The target is a CRM domain-containing protein from Fervidicoccus fontis, possibly just one domain of it. The site is a mostly helical surface, with aromatic and other nonpolar side chains bordered by charged residues and loops.

Target sequence: MNKRKKYVRLAYNEMERVFYKATFLFFEYRSVDFLRYGGRYIKSIAQKTNLPVRDDLKHFICKRCGAILIPGVNSSYRIHSKSGNSYLKVKCLNCGYSKKIIFKPRDVVKSKMVRADINIGKNGINERIIKEIDTRLKVKKVVKIRINKNFIESSGEEREEIAKKVSSLLNAELVEIRGNTFILKRNL

The starting design, a 63-residue minibinder: EEYKEYSFEELKELLKEMKEEVKKGNKMATILYYMKIVQAVYKQPKYYKDIGKELKEILRKLQ

Predicted structure:
């Protein structure tokens, strides 16, 4: 392991250690102050090392006030399933800040691939399908599109190229590519 | 969020699941089980002492 990788690993391990220590002190003494102090200390480690807060830990630290967030105690959260994706909406009850976290258990991904909003058929990208997607985006803001497997195989284009082409043609944001599906979001 | 009251046996099963994720090195799943245990015991303080001991031991192994 080179010196830079070791430095990053040690910093992230320290962030984790503080996270568990602060939350366990909260657990032992039932004082939310430990959550605030612990979160601020983790952010201090990140600042001193010029690193972001470790990705898994940052889901549980309020971006605005810095408190470590315990679901059902000082934060509220709700799991949503939409268009084959699941996300967690997290709201800090201390300061009101909220964010969305995309979390996809393996089973959820398999069960959510049954339906797309629109299918690009074996005839590929044409004016009719582009108009249909555009109409659906105006109504729904977010549209899930499936690319026919036979079209991918016969066209020679990769599914990423197909998704980018459709995104460009519609001036829509390409949010996600997954298997033979992609998600477009309407630009406002 | 729905409140769920956990039996002692259910809390022990959550601890077992957390231990398994620690062994796998799955850090996100470890945190998720941990947060569920902390939340549940916070709302059911009668299990605090027994579950707290086991939780402390698991956290010791993380260091």
């Amino acid at each position: 392991m080179n010196k830079r990788k070791k430095y990053v690993r040690l910093a992230y391990n320290e962030m984790e250690r503080v996270f568990y220590k602060a939350t366990f002190l909260f657990f032992e003494y039932r004082s939310v102050d430990f959550l605030r102090y612990g979160g601020r200390y983790i952010k201090s480690i990140a600042q001193k090392t010029n690193l972001p807060v470790r990705d898994d830990l940052k889901h549980f630290i309020c971006k605005r006030c810095g408190a470590i967030l315990i679901p059902g105690v000082n934060s509220s959260y709700r799991i949503h399933s939409k268009s084959g994706n699941s996300y967690l909406k997290v709201k800090c009850l201390n300061c009101g800040y909220s964010k969305k976290i995309i979390f996809k258990p393996r089973d959820v991904v398999k069960s959510k691939m049954v339906r797309a909003d629109i299918n690009i058929g074996k005839n590929g990208i044409n004016e009719r399908i582009i108009k249909e997607i555009d109409t659906r985006l105006k109504v729904k803001k977010v549209v899930k599109i499936r690319i026919n497997k036979n079209f991918i195989e016969s066209s020679g284009e990769e599914r990423e190229e197909i998704a980018k082409k459709v995104s460009s043609l519609l001036n829509a944001e390409l949010v996600e590519i997954r298997g033979n599906t992609f998600i477009l979001k309407r630009n406002l | 969020e729905e409140y769920k009251e956990y039996s002692f046996e259910e809390l022990k099963e959550l601890l077992k699941e957390m231990k398994e994720e620690v062994k796998k090195g799955n850090k996100m799943a470890t945190i998720l089980y941990y947060m569920k245990i902390v939340q549940a015991v916070y709302k059911q303080p009668k299990y605090y002492k027994d579950i707290g001991k086991e939780l402390k031991e698991i956290l010791r192994k993380l260091q």

The binder lays its second and third helices against the target's Y20, F24 and F27 and their neighbours. All structures and binding effects here are computational predictions, not laboratory measurements. Each variant is built from, and compared with, the best design so far, called the incumbent. Mutations are always in the binder.

## Variant 1: G52A

Seemingly, G52A leaves predicted affinity about the same as the incumbent's. Glycine in helix 3 only grazes target F24 and F27, while alanine's methyl rests on F27. The pose shifts, and binder L55 trades target F24 for F27, so contact may just be redistributed. The starting design stays.

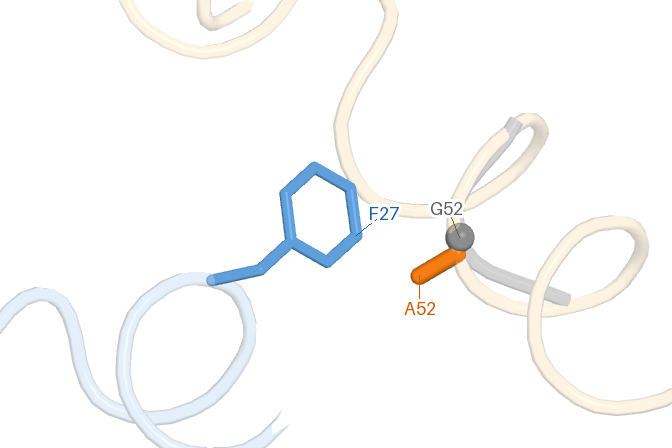
G52A beside target F27, with the old side chain in gray, the new one in orange and target residues in blue. Dashes in these pictures mark polar contacts in a single prediction; the text follows the consensus of the predictions, so the two can differ.

## Variant 2: V38I

Against the target, V38I makes for a better predicted binder. Valine in helix 2 sits against target F26 and F27. Isoleucine keeps both and, in a shifted pose, also reaches target I70, so its extra carbon plausibly fills some nonpolar space. This becomes the incumbent.

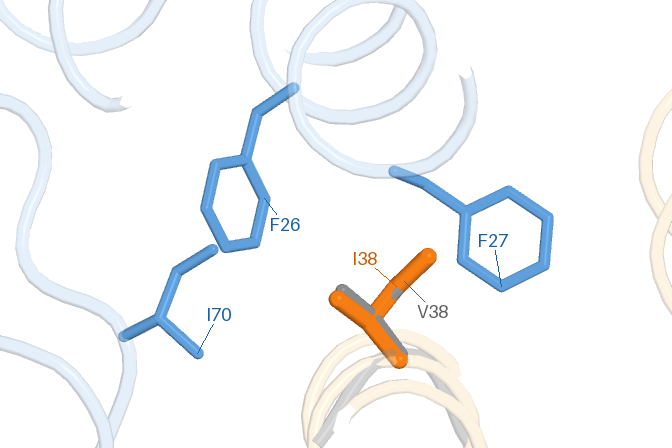
V38I with target F26, F27 and I70.

## Variant 3: K27P, L32F, Q63E

With K27P, L32F and Q63E, the binder is predicted to hold the target far more loosely. Proline in helix 2 gives up lysine's salt bridge to target E16, and the pose shifts. F32 loses leucine's faint contact with target F60 and F103, while the terminal residue only brushes target R17 either way. The salt bridge is a likely cost, though it isn't isolated. None is kept.

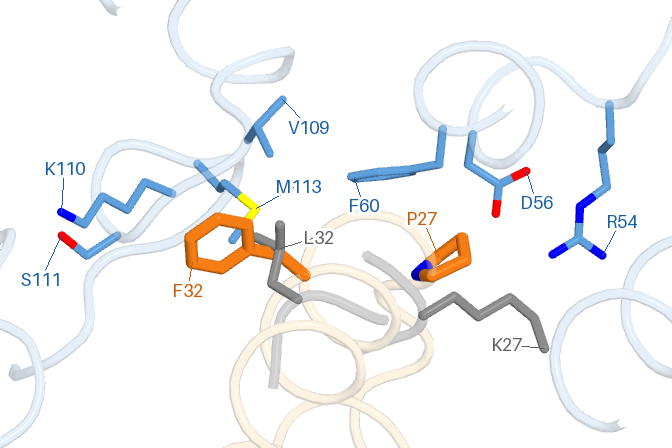
L32F and K27P with target residues including R54, D56 and F60.

## Variant 4: Y6H, L59Q

The thing to know about Y6H with L59Q is that it greatly weakens the predicted interaction. No reliable pose emerges. Binder Y6, in a loop, has no steady target contact, whereas L59 in helix 3 lies against target Y20 and F24. Polar glutamine should suit those rings poorly, but Y6H could also contribute. Both are dropped.

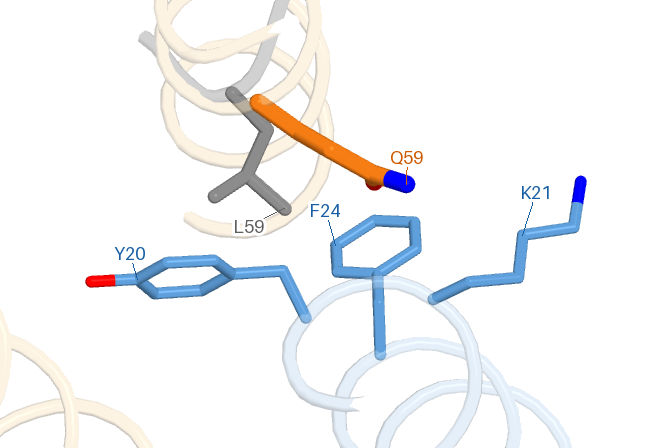
L59Q overlaid on the earlier pose, near target Y20, K21 and F24.

## Variant 5: K36V

K36V versus the incumbent: a large predicted advantage to the incumbent, which stays. The variant cannot be placed with confidence, and contacts don't explain why, since lysine makes no lasting ones with the target. Perhaps valine, branched close to the backbone and a poor helix former, unsettles helix 2.

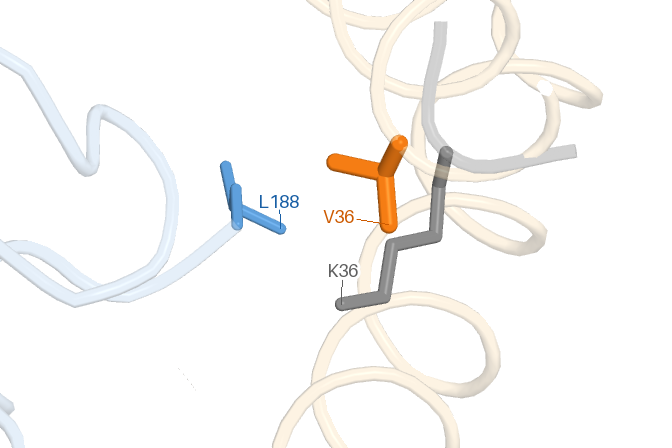
K36V with target L188.

## Variant 6: M28A, M35W

The predicted outcome of M28A with M35W is a large loss. In helix 2, binder M28 leans on target D56, and M35 nestles among target F19, F60 and I70. The variant has no dependable pose. Alanine may be too short, or rigid tryptophan too bulky where flexible methionine fits. Neither is kept.

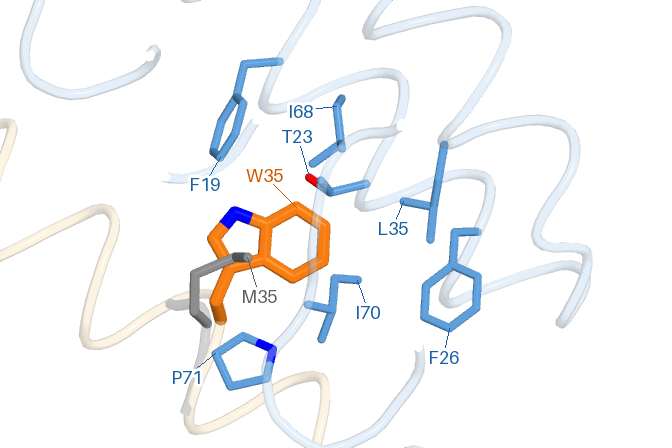
M35W overlaid on the earlier pose, near target F19, I70 and P71.

## Variant 7: E20P, G52P

With E20P and G52P, predicted affinity falls far below the incumbent's. Binder E20 makes no steady target contact, and G52 only skims target F24 and F27. The binding mode becomes uncertain, probably because prolines interrupt backbone hydrogen bonding in helices 1 and 3. Both are discarded.

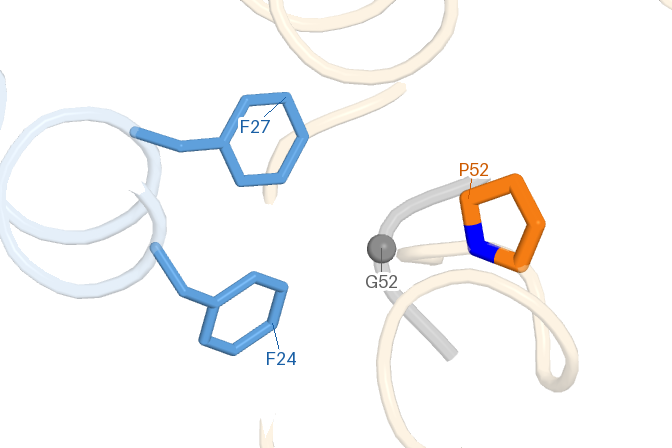
G52P overlaid on the earlier pose, beside target F24 and F27.

## Variant 8: Y34L

Y34L makes for a much worse predicted binder. Tyrosine in helix 2 lies against target Y20 and T23, hydrogen bonding to T23 and the backbone of Y20 and F24. Leucine has no hydroxyl for those bonds and ends up just grazing target P71. The pose shifts and binder I38 loses target F27, suggesting that tyrosine helps seat this design. The incumbent stands.

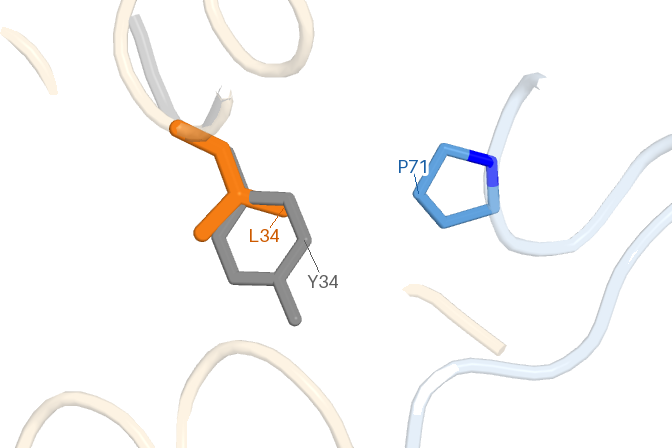
Y34L with target P71.

## Variant 9: G52A

G52A, now on the I38 background, is predicted to bind about as tightly as the incumbent. Alanine again turns a glancing contact into a firmer one with target F27, and the pose shifts. That small added surface apparently counts for little, and it isn't kept.

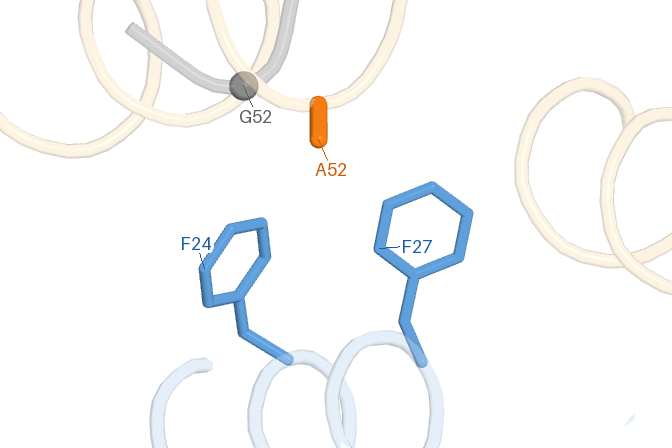
G52A with target F24 and F27.

## Variant 10: M28K, Y34L

M28K with Y34L greatly weakens the modelled interaction. The binder adopts a different pose, with residue 28 moving from target D56 to F27. L34 again lacks tyrosine's hydrogen bonds and merely brushes target P71. Y34L alone already does badly on this background, so lysine's share is unclear. Neither is kept.

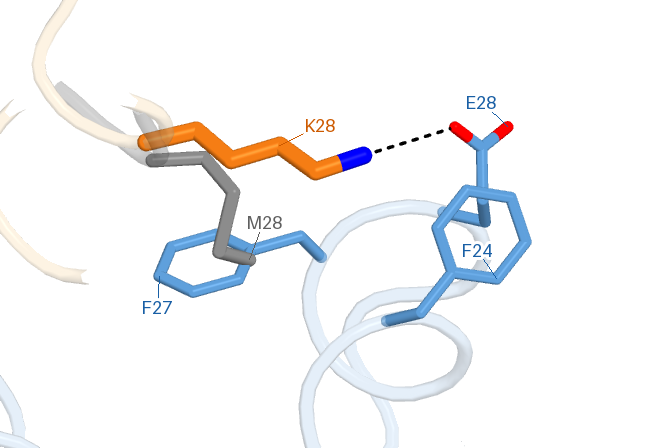
M28K with target F24, F27 and E28.

## Variant 11: K36A, I38V

K36A with I38V versus the incumbent: predicted advantage to the variant, which takes over. Contacts don't explain it. V38 keeps target F26 and F27 but loses I70, binder Q39 loses its hydrogen bond to the backbone of target P71 as the pose shifts, and residue 36 still has no steady target contact.

Since I38V is a reversion, this is simply the starting design plus K36A, so alanine is an improvement over the start. It may stabilize helix 2, which would also fit valine's poor showing there.

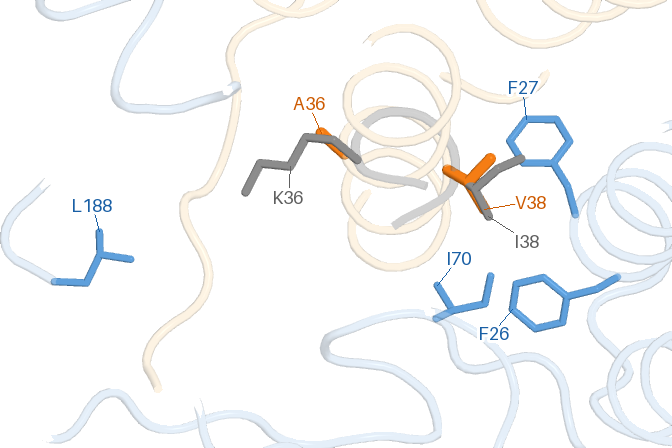
I38V and K36A with target F26, F27, I70 and L188.

## Variant 12: K27S

For engagement of the target, K27S is a large predicted loss. Lysine forms a salt bridge with target E16 and lies along target R54, despite their like charges. Short, neutral serine yields no trustworthy pose, suggesting that the charge, the reach or both matter. Lysine stays.

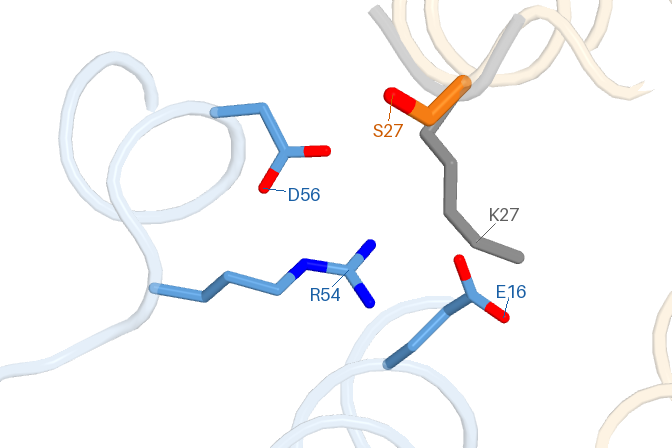
K27S overlaid on the earlier pose, near target E16, R54 and D56.

## Variant 13: K27Y, V41I

Predicted affinity with K27Y and V41I is far lower than the incumbent's. Tyrosine loses the salt bridge and makes only slight contact with target E16, R54 and D56. I41, in helix 2, meets target F27 as valine does, but binder V38 loses that ring. Bulk seems no substitute for lysine's charge, though V41I may share the blame. Both are dropped.

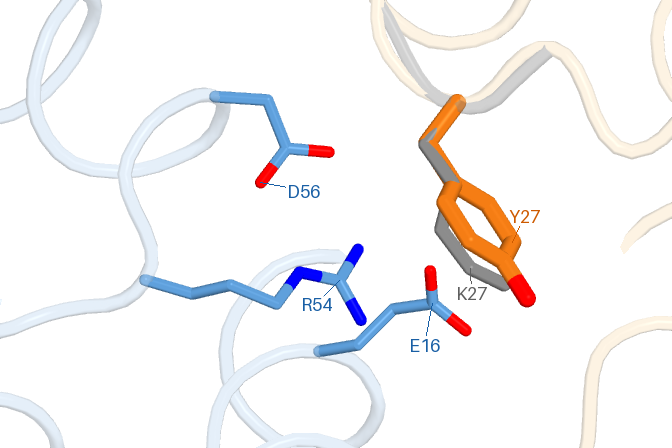
K27Y with target E16, R54 and D56.

## Variant 14: E21K, Y34A, Q39S

E21K, Y34A and Q39S make for a far poorer predicted binder. No convincing pose is found. Binder E21 in helix 1 has no steady target contact, and Q39 only skims target I70 and P71. Y34A removes the ring against target Y20 and T23 along with its hydrogen bonds, making it the likeliest, though unproven, cause. The incumbent stays.

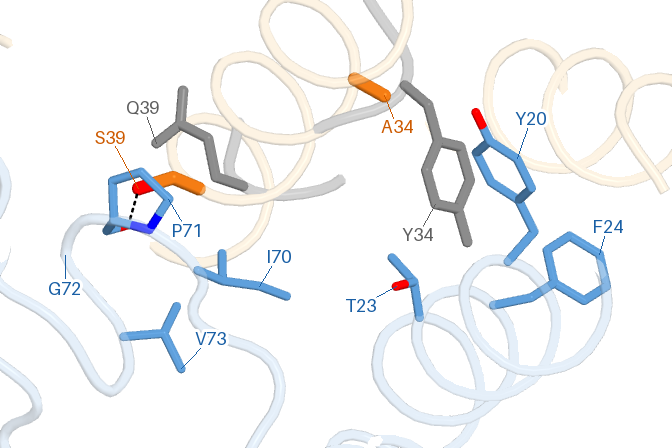
Y34A and Q39S with target residues including Y20, T23, I70 and P71.

## Variant 15: G52A

On the A36 background, G52A is expected to bind much like the incumbent. The pose shifts and the methyl settles against target F27, which glycine hardly reaches. There seems to be room for alanine but little reward, and glycine stays.

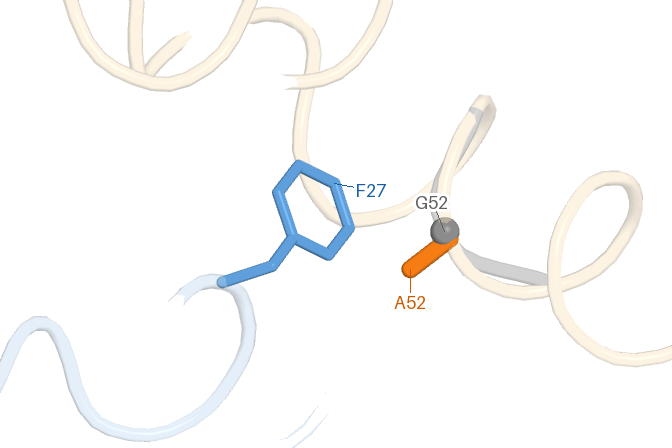
G52A beside target F27.

## Variant 16: E1P, Y48M, L55R

E1P, Y48M and L55R together sharply weaken the predicted interaction. The binder's placement becomes uncertain. In helix 3, Y48 contacts target F27 and hydrogen bonds to target R30, a bond methionine is unlikely to replace. L55R puts a charge where leucine grazes target F24, while binder E1 only brushes target R78. The effects can't be separated, and none is kept.

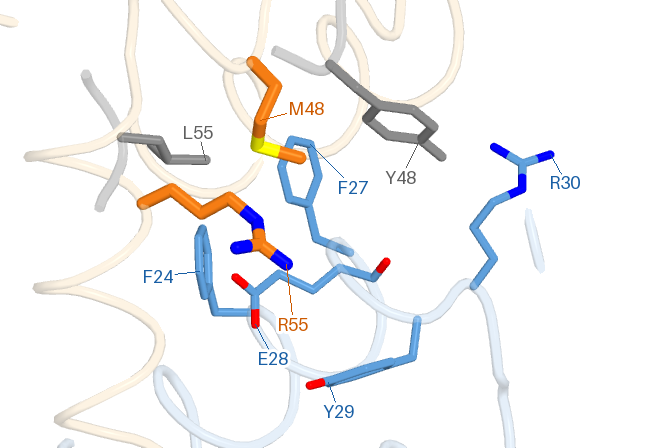
Y48M and L55R overlaid on the earlier pose, near target F24, F27 and R30.

## Variant 17: Y34L, G52A, L62W

Y34L, G52A and L62W versus the incumbent: predicted advantage to the variant, and all three carry forward. In helix 3, L62 touches only target Y20, while tryptophan spreads across E16, R17 and Y20 and hydrogen bonds to E16. L34 lacks tyrosine's hydrogen bonds but this time stays against target Y20 and T23. A52 meets target F27, binder T30 and I31 gain target Y20, and I31 also gains target L57.

Tryptophan's broad ring may hold the pose so that leucine can serve at 34. However, L62W is never tested alone, and positions 36 and 38 also differ from the earlier Y34L variants.

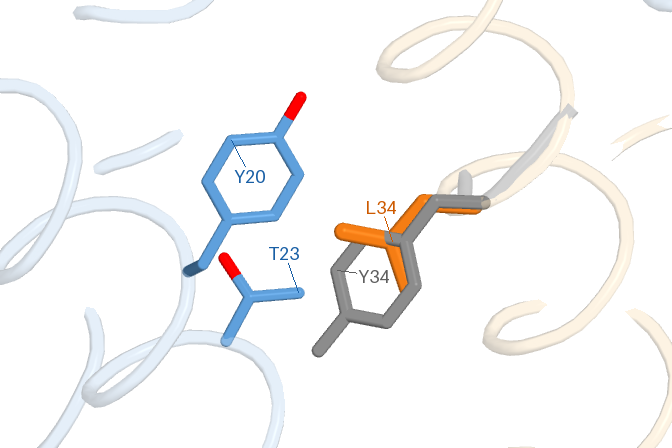
Y34L with target Y20 and T23.

## Variant 18: K27S, Y42F, W62I

The predicted result of K27S, Y42F and W62I is a large loss. No credible pose remains. Serine removes the salt bridge to target E16, and isoleucine cannot make tryptophan's hydrogen bond to it. Binder Y42 in helix 2 lies against target F26, R30 and V73, and bonds to R30 through its backbone, which phenylalanine could retain. K27S is already damaging alone, so the others are hard to judge. None is kept.

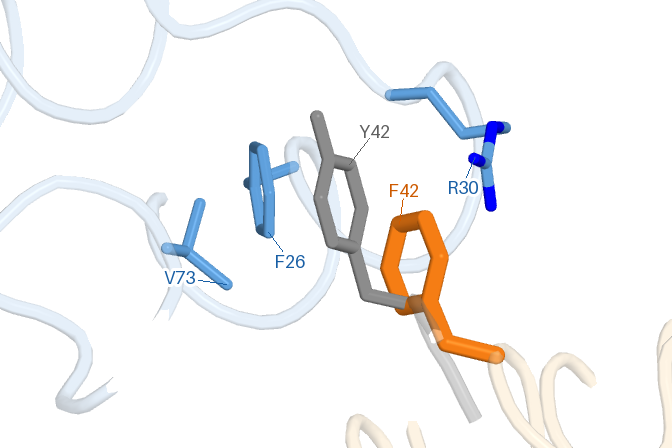
Y42F overlaid on the earlier pose, near target F26, R30 and V73.

## The final design

The best design overall is variant 17: EEYKEYSFEELKELLKEMKEEVKKGNKMATILYLMAIVQAVYKQPKYYKDIAKELKEILRKWQ

It differs from the start by Y34L, K36A, G52A and L62W, and is predicted to bind far better, with a confidently modelled interface.

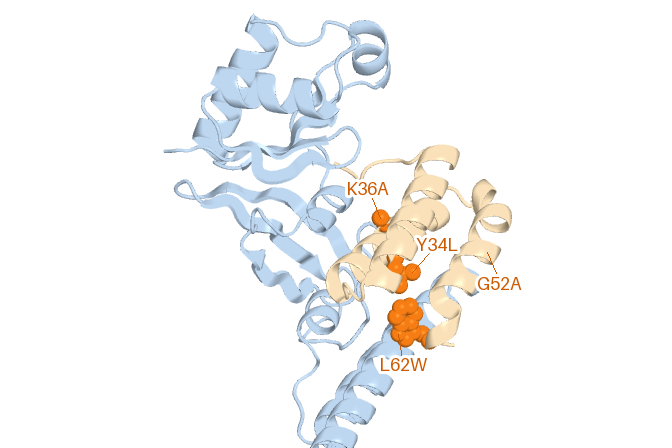
The final complex, with the target pale blue, the binder pale orange and changed side chains as orange spheres.

## What this target wants

The predictions favor nonpolar and aromatic coverage from helices 2 and 3. Binder I31 and M35 cover target F19 and F60; V38 and Y42 meet target F26; V41, Y48, A52 and L55 gather around target F27; and L59 lies against target Y20 and F24. Many of these are supported by modelled contacts rather than individual tests.

Near target E16, the predictions favor lysine at binder position 27 and, in the best combination, tryptophan at 62. Position 34 prefers tyrosine to leucine when changed alone, with leucine succeeding only in the design carrying A52 and W62. Alanine is favored at 36, valine or isoleucine works at 38, and glycine or alanine suits 52.

Avoid replacing K27 with a neutral residue or putting valine at 36. Prolines in helices, tryptophan at 35, and polar or charged residues at 55 and 59 also look unfavorable, though each appears only alongside other mutations.